Interviewer: The target is the proteic killer suppression protein from Raineyella: MRAVDKRLERLANDDAARTKQLGAQAARRLLLRINELKSCSSEAELRAGPGNWHPVLHDWPGCLAGRVSGDFRIIVELMNDGEPYWLIKEIGHAYEH

The starting nanobody, numbered sequentially along its chain, is: QVQLQESGGGLVQPGGSLRLSCAASGSISGFDEGGWYRQAPGKQREPVAISAEGEPPKYAEPVKGRFTISRDNAQNKVYLQMNSLKPEDTAVYYCWLAPYNSYEVSWGQGTQVTVSS

Here is the predicted structure of the unmutated complex.
Amino acid sequence: MRAVDKRLERLANDDAARTKQLGAQAARRLLLRINELKSCSSEAELRAGPGNWHPVLHDWPGCLAGRVSGDFRIIVELMNDGEPYWLIKEIGHAYEH
Amino acid sequence: QVQLQESGGGLVQPGGSLRLSCAASGSISGFDEGGWYRQAPGKQREPVAISAEGEPPKYAEPVKGRFTISRDNAQNKVYLQMNSLKPEDTAVYYCWLAPYNSYEVSWGQGTQVTVSS
């Protein structure tokens, strides 16, 4: 699992930063989504588990969105450079319904 | 750890109703997210309904308007009211909860729902 920038990397890996930026409830849900990513190696596997993972066809083609709260989402893409890994592309308000 | 037990499954005719219950036991101090997934024979497990504290519930398209998720925070329970059941609703239904005192989701063992005439 990797992130496209240091802000997202910090949100993915730093409990205090998550809580400060998102509040306790959203930070906890984000950690659940991150743990789901760590345990899944395919889109089918991820979508079969919790987190309401689903495609984001218009704004994020080729990506999946996981629920955090309200319109707040984590957006990921499955990369495959020999081994599959999840790339975190956004954590924030997604433009999808 | 937290243990989940589903109940309320069974055999019902098309157009009938069932109410599924999911009870949590063990070391639980409340839960945030909870929901229902289902798995039909030979198919992947799929989401049915999701409840999260402070949020409106979400439903999969095939069940919208027929199924209602609800929760009892005092008893750590999640329910699924299933109305206007169809043969395609036949599956094992699994509940899951995200307890506040855990960073992992807990899953139930499943309850069979069979819709057949």
């Amino acid at each position: 699992m990797r992130a496209v920038d240091k802000r997202l990397e910090r949100l993915a890996n730093d409990d205090a930063a998550r809580t400060k930026q998102l509040g306790a409830q959203a930070a906890r849900r984000l950690l659940l989504r991150i743990n789901e990513l760590k345990s899944c190696s395919s889109e089918a596997e991820l979508r079969a588990g919790p987190g309401n993972w689903h495609p984001v066809l218009h704004d994020w083609p080729g990506c999946l969105a996981g629920r955090v709260s309200g319109d707040f989402r984590i957006i990921v893409e499955l990369m495959n450079d020999g081994e599959p890994y999840w790339l975190i592309k956004e954590i924030g308000h997604a433009y999808e319904h | 750890q937290v243990q989940l037990q589903e109940s309320g499954g069974g055999l019902v005719q098309p157009g009938g109703s069932l109410r599924l219950s999911c009870a949590a036991s063990g070391s639980i101090s409340g839960f945030d997210e909870g929901g229902w997934y289902r798995q039909a024979p030979g198919k992947q497990r799929e989401p049915v309904a999701i409840s999260a504290e402070g949020e409106p519930p979400k439903y999969a398209e095939p069940v919208k308007g027929r199924f209602t998720i609800s929760r009892d925070n005092a008893q750590n329970k999640v329910y699924l009211q299933m109305n206007s059941l169809k043969p395609e609703d036949t599956a094992v239904y699994y509940c899951w909860l995200a307890p506040y005192n855990s960073y992992e989701v807990s899953w139930g063992q499943g309850t069979q729902v069979t819709v057949s005439s």

Designer: All structures and binding effects here are computed, and none has been checked by experiment.

Interviewer: In the binder's CDR3, Y103 rests against target L31 and hydrogen-bonds through its backbone to N35. What does Y103S do?

Designer: Computed binding stays about level, so the starting design remains the parent, the design that substitutions are made on. Serine keeps both contacts, which suggests that neither needs the ring.

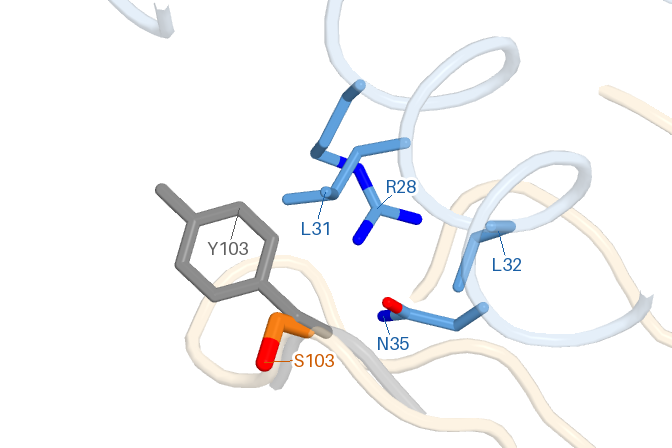
Y103S near target R28, L31, L32 and N35, with the old side chain gray, the new one orange and target residues blue. These views use one predicted model apiece and draw its polar contacts as dashes; the text follows the consensus of the predictions, so the two can differ.

Interviewer: Its neighbor E104 only grazes target L32. What about E104P?

Designer: There is no clear predicted change, and the parent stays. Proline finds no lasting contact. Binder A98 gains contact with target L32, but the loop loses two backbone hydrogen bonds to target R28 and its packing against L31.

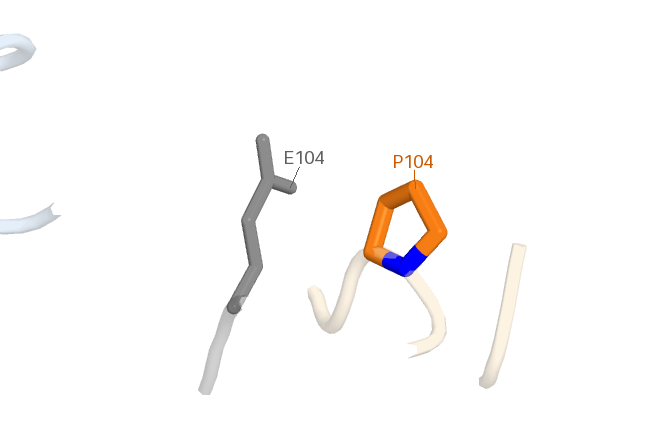
E104P, with the old binder laid onto the new pose.

Interviewer: K58 in CDR2 lies against target R67 and close to R73. How does K58Y fare?

Designer: It gives a predicted gain and becomes the parent. Tyrosine settles against target N52, while binder framework residues Y37 and R45 add hydrogen bonds to the target backbone at N52 and A48. Taking a positive charge away from two arginines probably relieves repulsion.

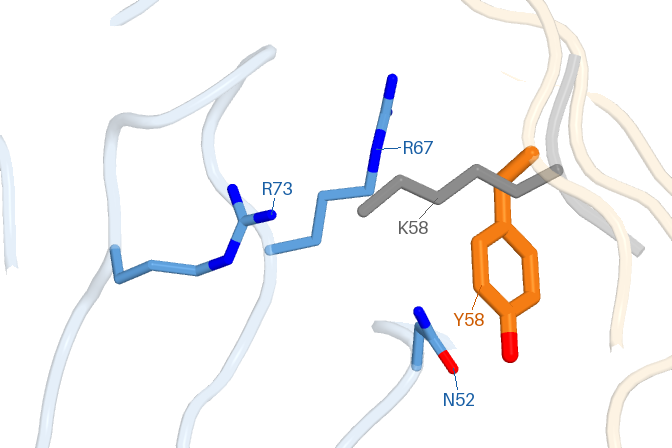
K58Y with target N52, R67 and R73.

Interviewer: Also in CDR2, A52 brushes target R29 and R67, and the backbone of E53 hydrogen-bonds to R29. What happens with A52Y/E53D?

Designer: This variant is a better predicted binder, and both substitutions carry forward. Y52 packs against both arginines, and the D53 backbone bonds to target Q25 as well as R29. Binder D32 and Y100 also gain packing against target R29 and R28, respectively. An aromatic ring suits arginine's flat, charged end, but this pair alone cannot show which substitution matters.

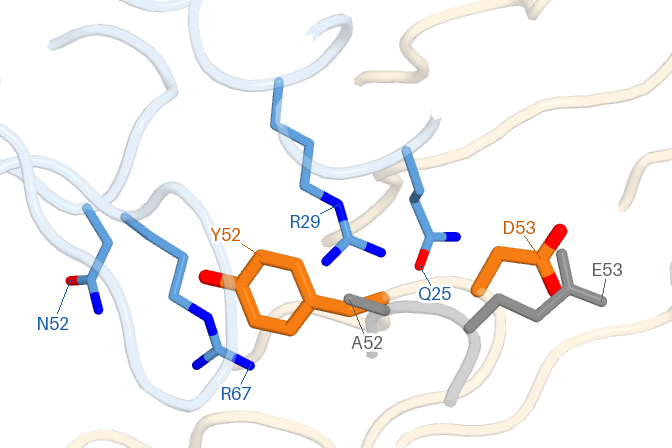
A52Y/E53D among target Q25, R29, N52 and R67.

Interviewer: In this parent, binder Y103 touches target R28 and L31. What comes of Y103F?

Designer: Predicted binding is much the same, so tyrosine stays. Phenylalanine touches the same two residues, and the hydroxyl appears dispensable.

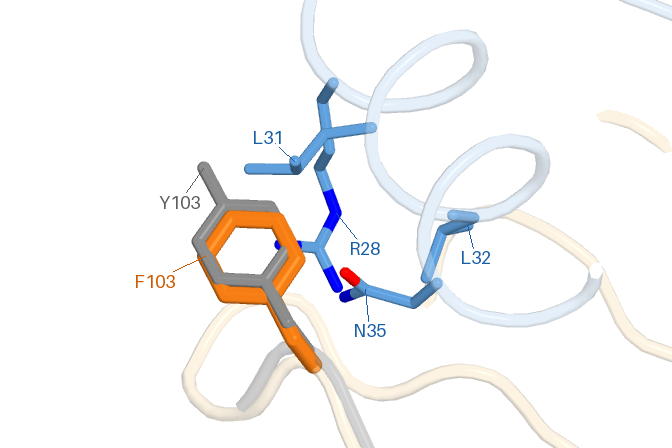
Y103F beside target R28, L31, L32 and N35.

Interviewer: S102 in CDR3 makes a backbone hydrogen bond to target R28. And S102G?

Designer: It is neutral in the predictions and is not kept. Glycine only skims R28, and binder E33 loses its packing against target R29, while binder A98 gains some against target L32. That hydrogen bond seems not to be essential.

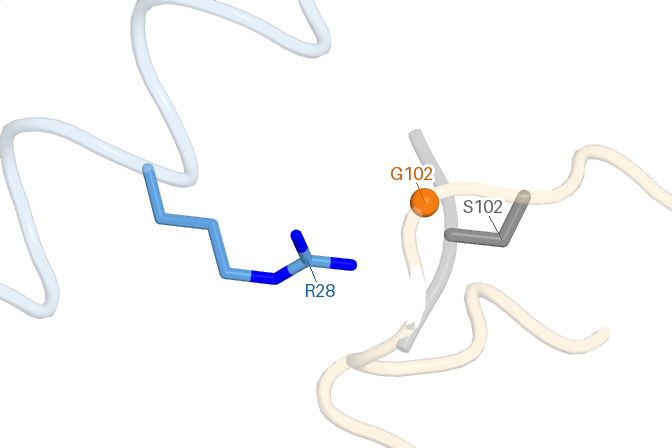
S102G next to target R28.

Interviewer: Binder Y52 lies against target R29 and R67, while A98 in CDR3 hardly reaches target L32. What does Y52H/A98L do?

Designer: It brings a large predicted loss, so the parent stands. Histidine packs against R67 and hydrogen-bonds to it but gives up R29, while leucine reaches L32. Binder Y37 gains contacts with target P50. However, binder D32 stops packing against target R29, E33 loses its salt bridge to target R33, and Q44 loses a hydrogen bond to the backbone of target A44. A looser hold on the helix bearing R29 and R33 may be responsible, though neither substitution can be blamed alone.

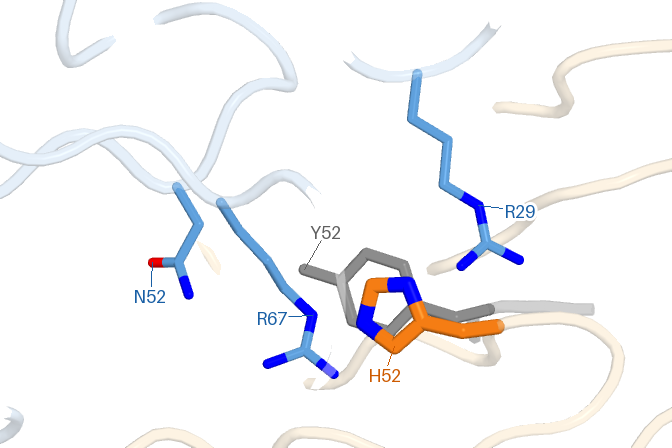
Y52H with target R29, N52 and R67.

Interviewer: Binder D53 bonds through its backbone to target Q25 and R29, and P99 in CDR3 does likewise to target R28. What about D53A/P99D?

Designer: Computed binding hardly moves, and neither is adopted. Alanine keeps both bonds, as backbone contacts often allow. D99 has no stable contact, and binder S102 also loses its bond to R28. New packing by binder D32, E33 and A98 around target R28 and L32 may compensate.

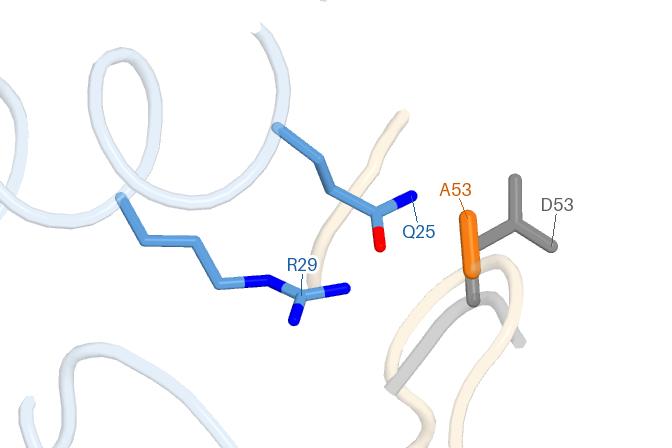
D53A beside target Q25 and R29.

Interviewer: Binder Y58 sits against target N52. What does the reversal Y58K do in this parent?

Designer: Computed binding goes down, so Y58 stays. Lysine loses the N52 contact and again puts a positive charge near target R67 and R73, which supports the idea of repulsion.

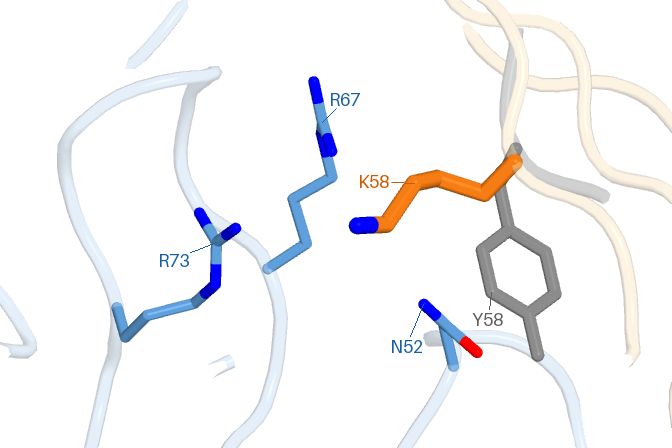
Y58K near target N52, R67 and R73.

Interviewer: Y52R/S102N changes the binder's ring against target R29 and R67, along with a residue whose backbone bonds to target R28. How does it fare?

Designer: The pair is predicted to destabilize the complex and is dropped. N102 keeps the backbone bond. R52 still packs against both arginines, but its charge now lies near target R33 and R67. Repulsion is the likeliest cause, although Y52R is not isolated here.

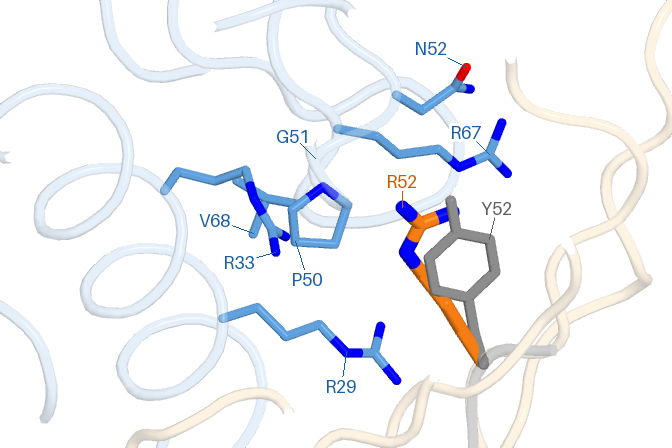
Y52R with nearby target residues, including R29, R33, N52 and R67.

Interviewer: And Y58R, replacing the binder tyrosine that touches target N52?

Designer: That variant is a poorer predicted binder, leaving the parent in place. Arginine packs against target R67, with its charge close to both R67 and R73. As with lysine, like charges probably outweigh any packing.

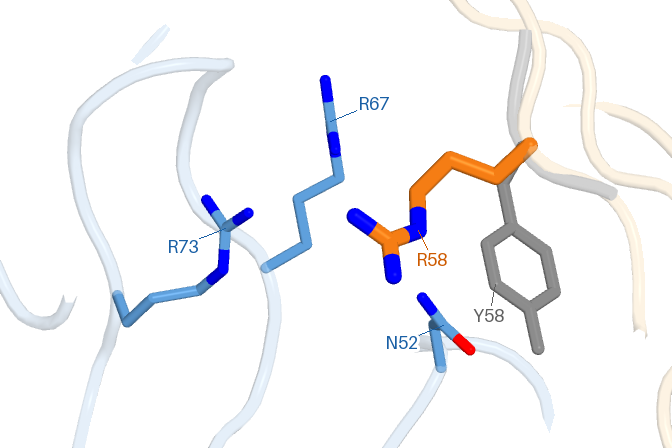
Y58R alongside target N52, R67 and R73.

Interviewer: Y58F/S102V alters the same tyrosine on target N52, plus the serine bonded to target R28. What follows?

Designer: Neither a predicted gain nor a loss, so the parent is unchanged. Phenylalanine keeps the packing and valine keeps the backbone bond, suggesting that neither hydroxyl contributes much.

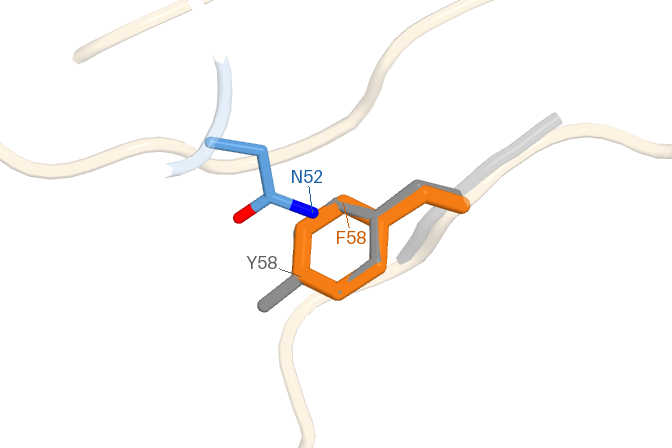
Y58F next to target N52.

Interviewer: Back in CDR3, where Y103 meets target R28 and L31, what does Y103L do?

Designer: It ties with the parent in predicted binding and is set aside. Leucine holds on to L31 but not R28. Serine, phenylalanine and leucine have each been tolerated, so this position looks permissive.

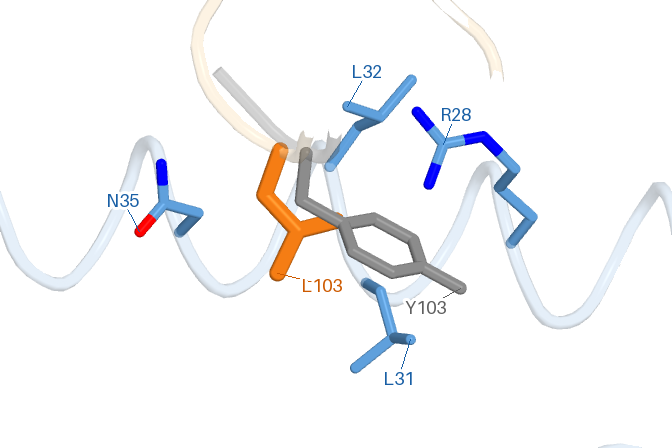
Y103L with target R28, L31, L32 and N35.

Interviewer: Binder A98 makes only glancing contact with target L32. What about A98Y?

Designer: It is predicted to stabilize the complex, and this variant becomes the parent. Tyrosine packs against target L32 and P50 and hydrogen-bonds to E36. Binder D32 also gains a salt bridge to target R28, and binder Y103 reaches L32. The ring plausibly fills space that alanine leaves empty, while the hydroxyl finds a polar partner.

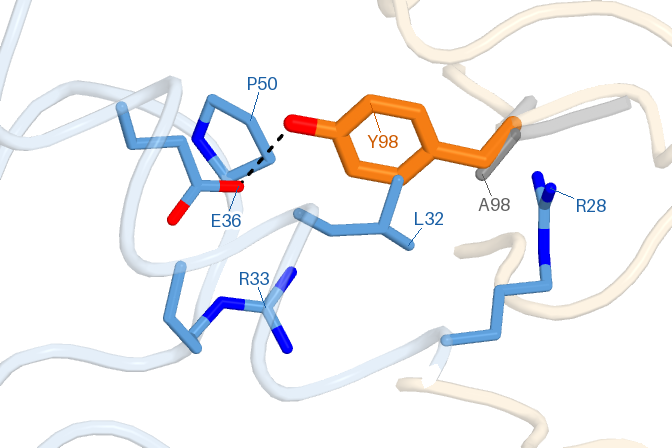
A98Y among target R28, L32, R33, E36 and P50.

Interviewer: The backbone of binder D53 bonds to target Q25 and R29. What happens when D53E restores the original glutamate?

Designer: Computed binding holds steady, and D53 remains. Both backbone bonds persist, though binder Y100 loses a hydrogen bond to Q25. This points to A52Y as the main source of the earlier paired gain.

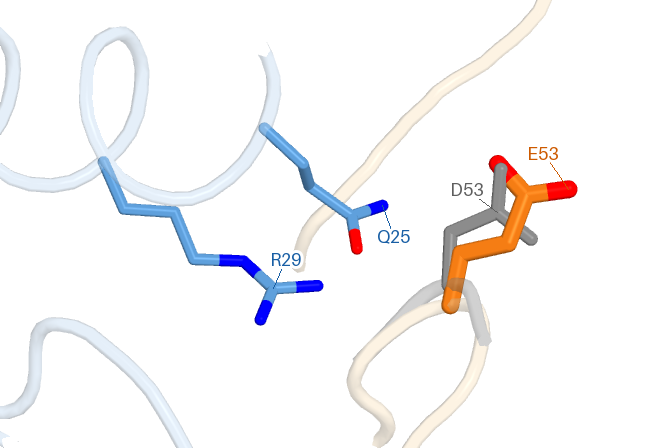
D53E near target Q25 and R29.

Interviewer: What does Y58T do, taking the binder's ring off target N52?

Designer: It makes little predicted difference, and the parent stays. Threonine only lightly touches target N52 and R67. The benefit of K58Y therefore seems to come more from removing the charge than from adding a ring.

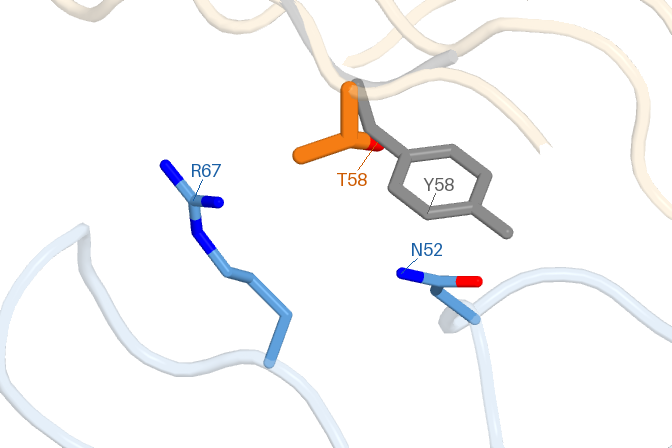
Y58T beside target N52 and R67.

Interviewer: Binder P99 has its backbone bond to target R28. How does P99W compare?

Designer: Predicted binding is about equal, so proline is retained. Tryptophan makes the same bond and gains no contact for all its bulk, suggesting that the side chain matters little here.

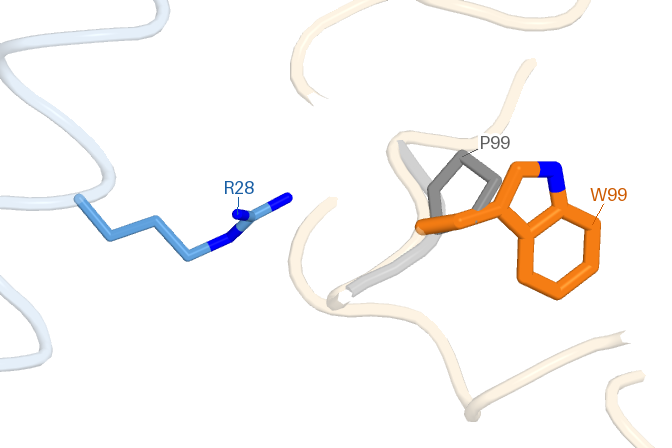
P99W next to target R28.

Interviewer: V105 in CDR3 leans on target P50. And V105Y?

Designer: Computed binding is essentially unchanged, and valine stays. Tyrosine also lies against P50, apparently adding nothing to what the smaller side chain supplies.

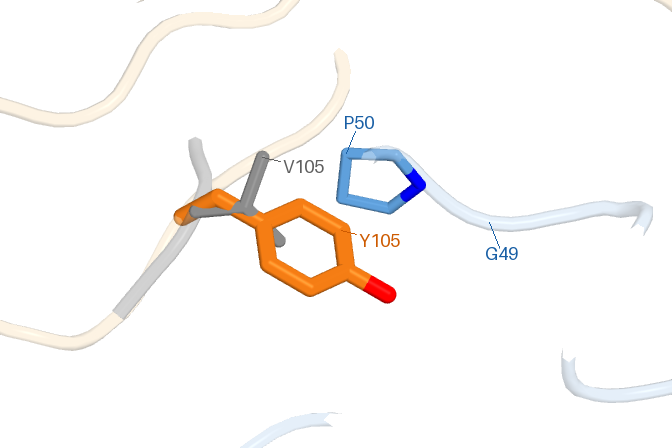
V105Y with target G49 and P50.

Interviewer: What about Y58S, again where the binder touches target N52?

Designer: The prediction is on a par with the parent, which keeps Y58. Serine scarcely reaches N52, reinforcing the inference that being uncharged matters more here than size.

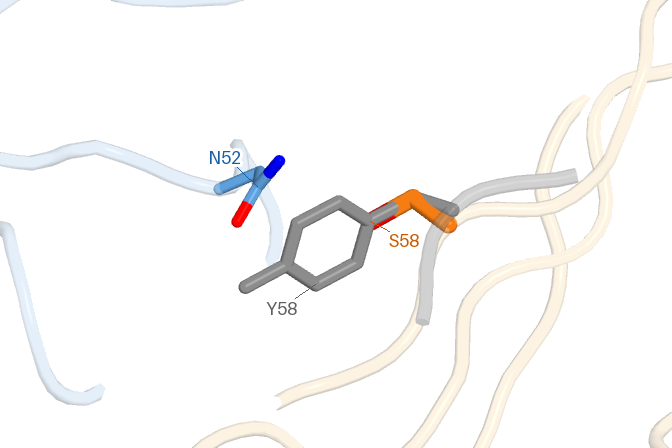
Y58S near target N52.

Interviewer: Which design comes out best overall?

Designer: The one carrying A52Y/E53D/K58Y/A98Y. It is a far better predicted binder than the start, although its interface is modeled with only moderate confidence. Its sequence is: QVQLQESGGGLVQPGGSLRLSCAASGSISGFDEGGWYRQAPGKQREPVAISYDGEPPYYAEPVKGRFTISRDNAQNKVYLQMNSLKPEDTAVYYCWLYPYNSYEVSWGQGTQVTVSS

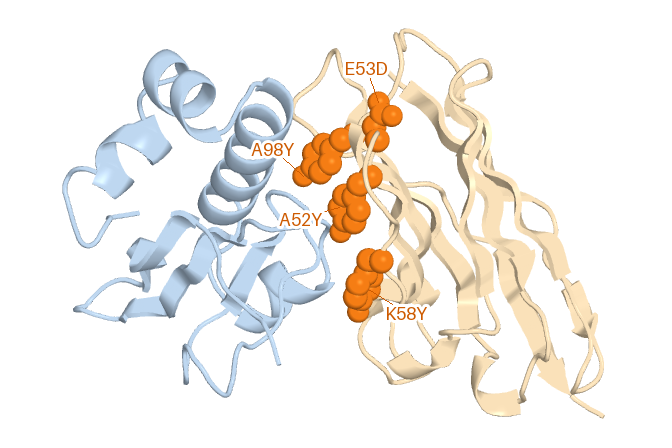
The final complex, with the target pale blue, the binder pale orange and the side chains that differ from the start as orange spheres.

Interviewer: What does this target want from a binder?

Designer: The predictions favor acidic and aromatic side chains facing its arginines. Binder D32, E33 and E55 between them form salt bridges to target R28, R29, R33 and R67, and tyrosine at binder position 52 packs against R29 and R67. They also favor tyrosine at 98, spanning target L32 and P50 and bonding to E36. Binder Y37, W96 and W107 cover the target stretch from A48 to P50, and binder Y100 lies against target R28. These four and the three acidic residues are never varied, so their importance is inferred from contacts alone.

Binder positions 53, 99 and 102 make their contacts through the backbone and tolerate different side chains, while 103 and 105 accept the uncharged replacements tried. At 58, tyrosine, phenylalanine, threonine and serine are all predicted to serve. The predictions argue against the Y52H/A98L combination and against positive charge near target R67, clearly at binder position 58 and probably at 52.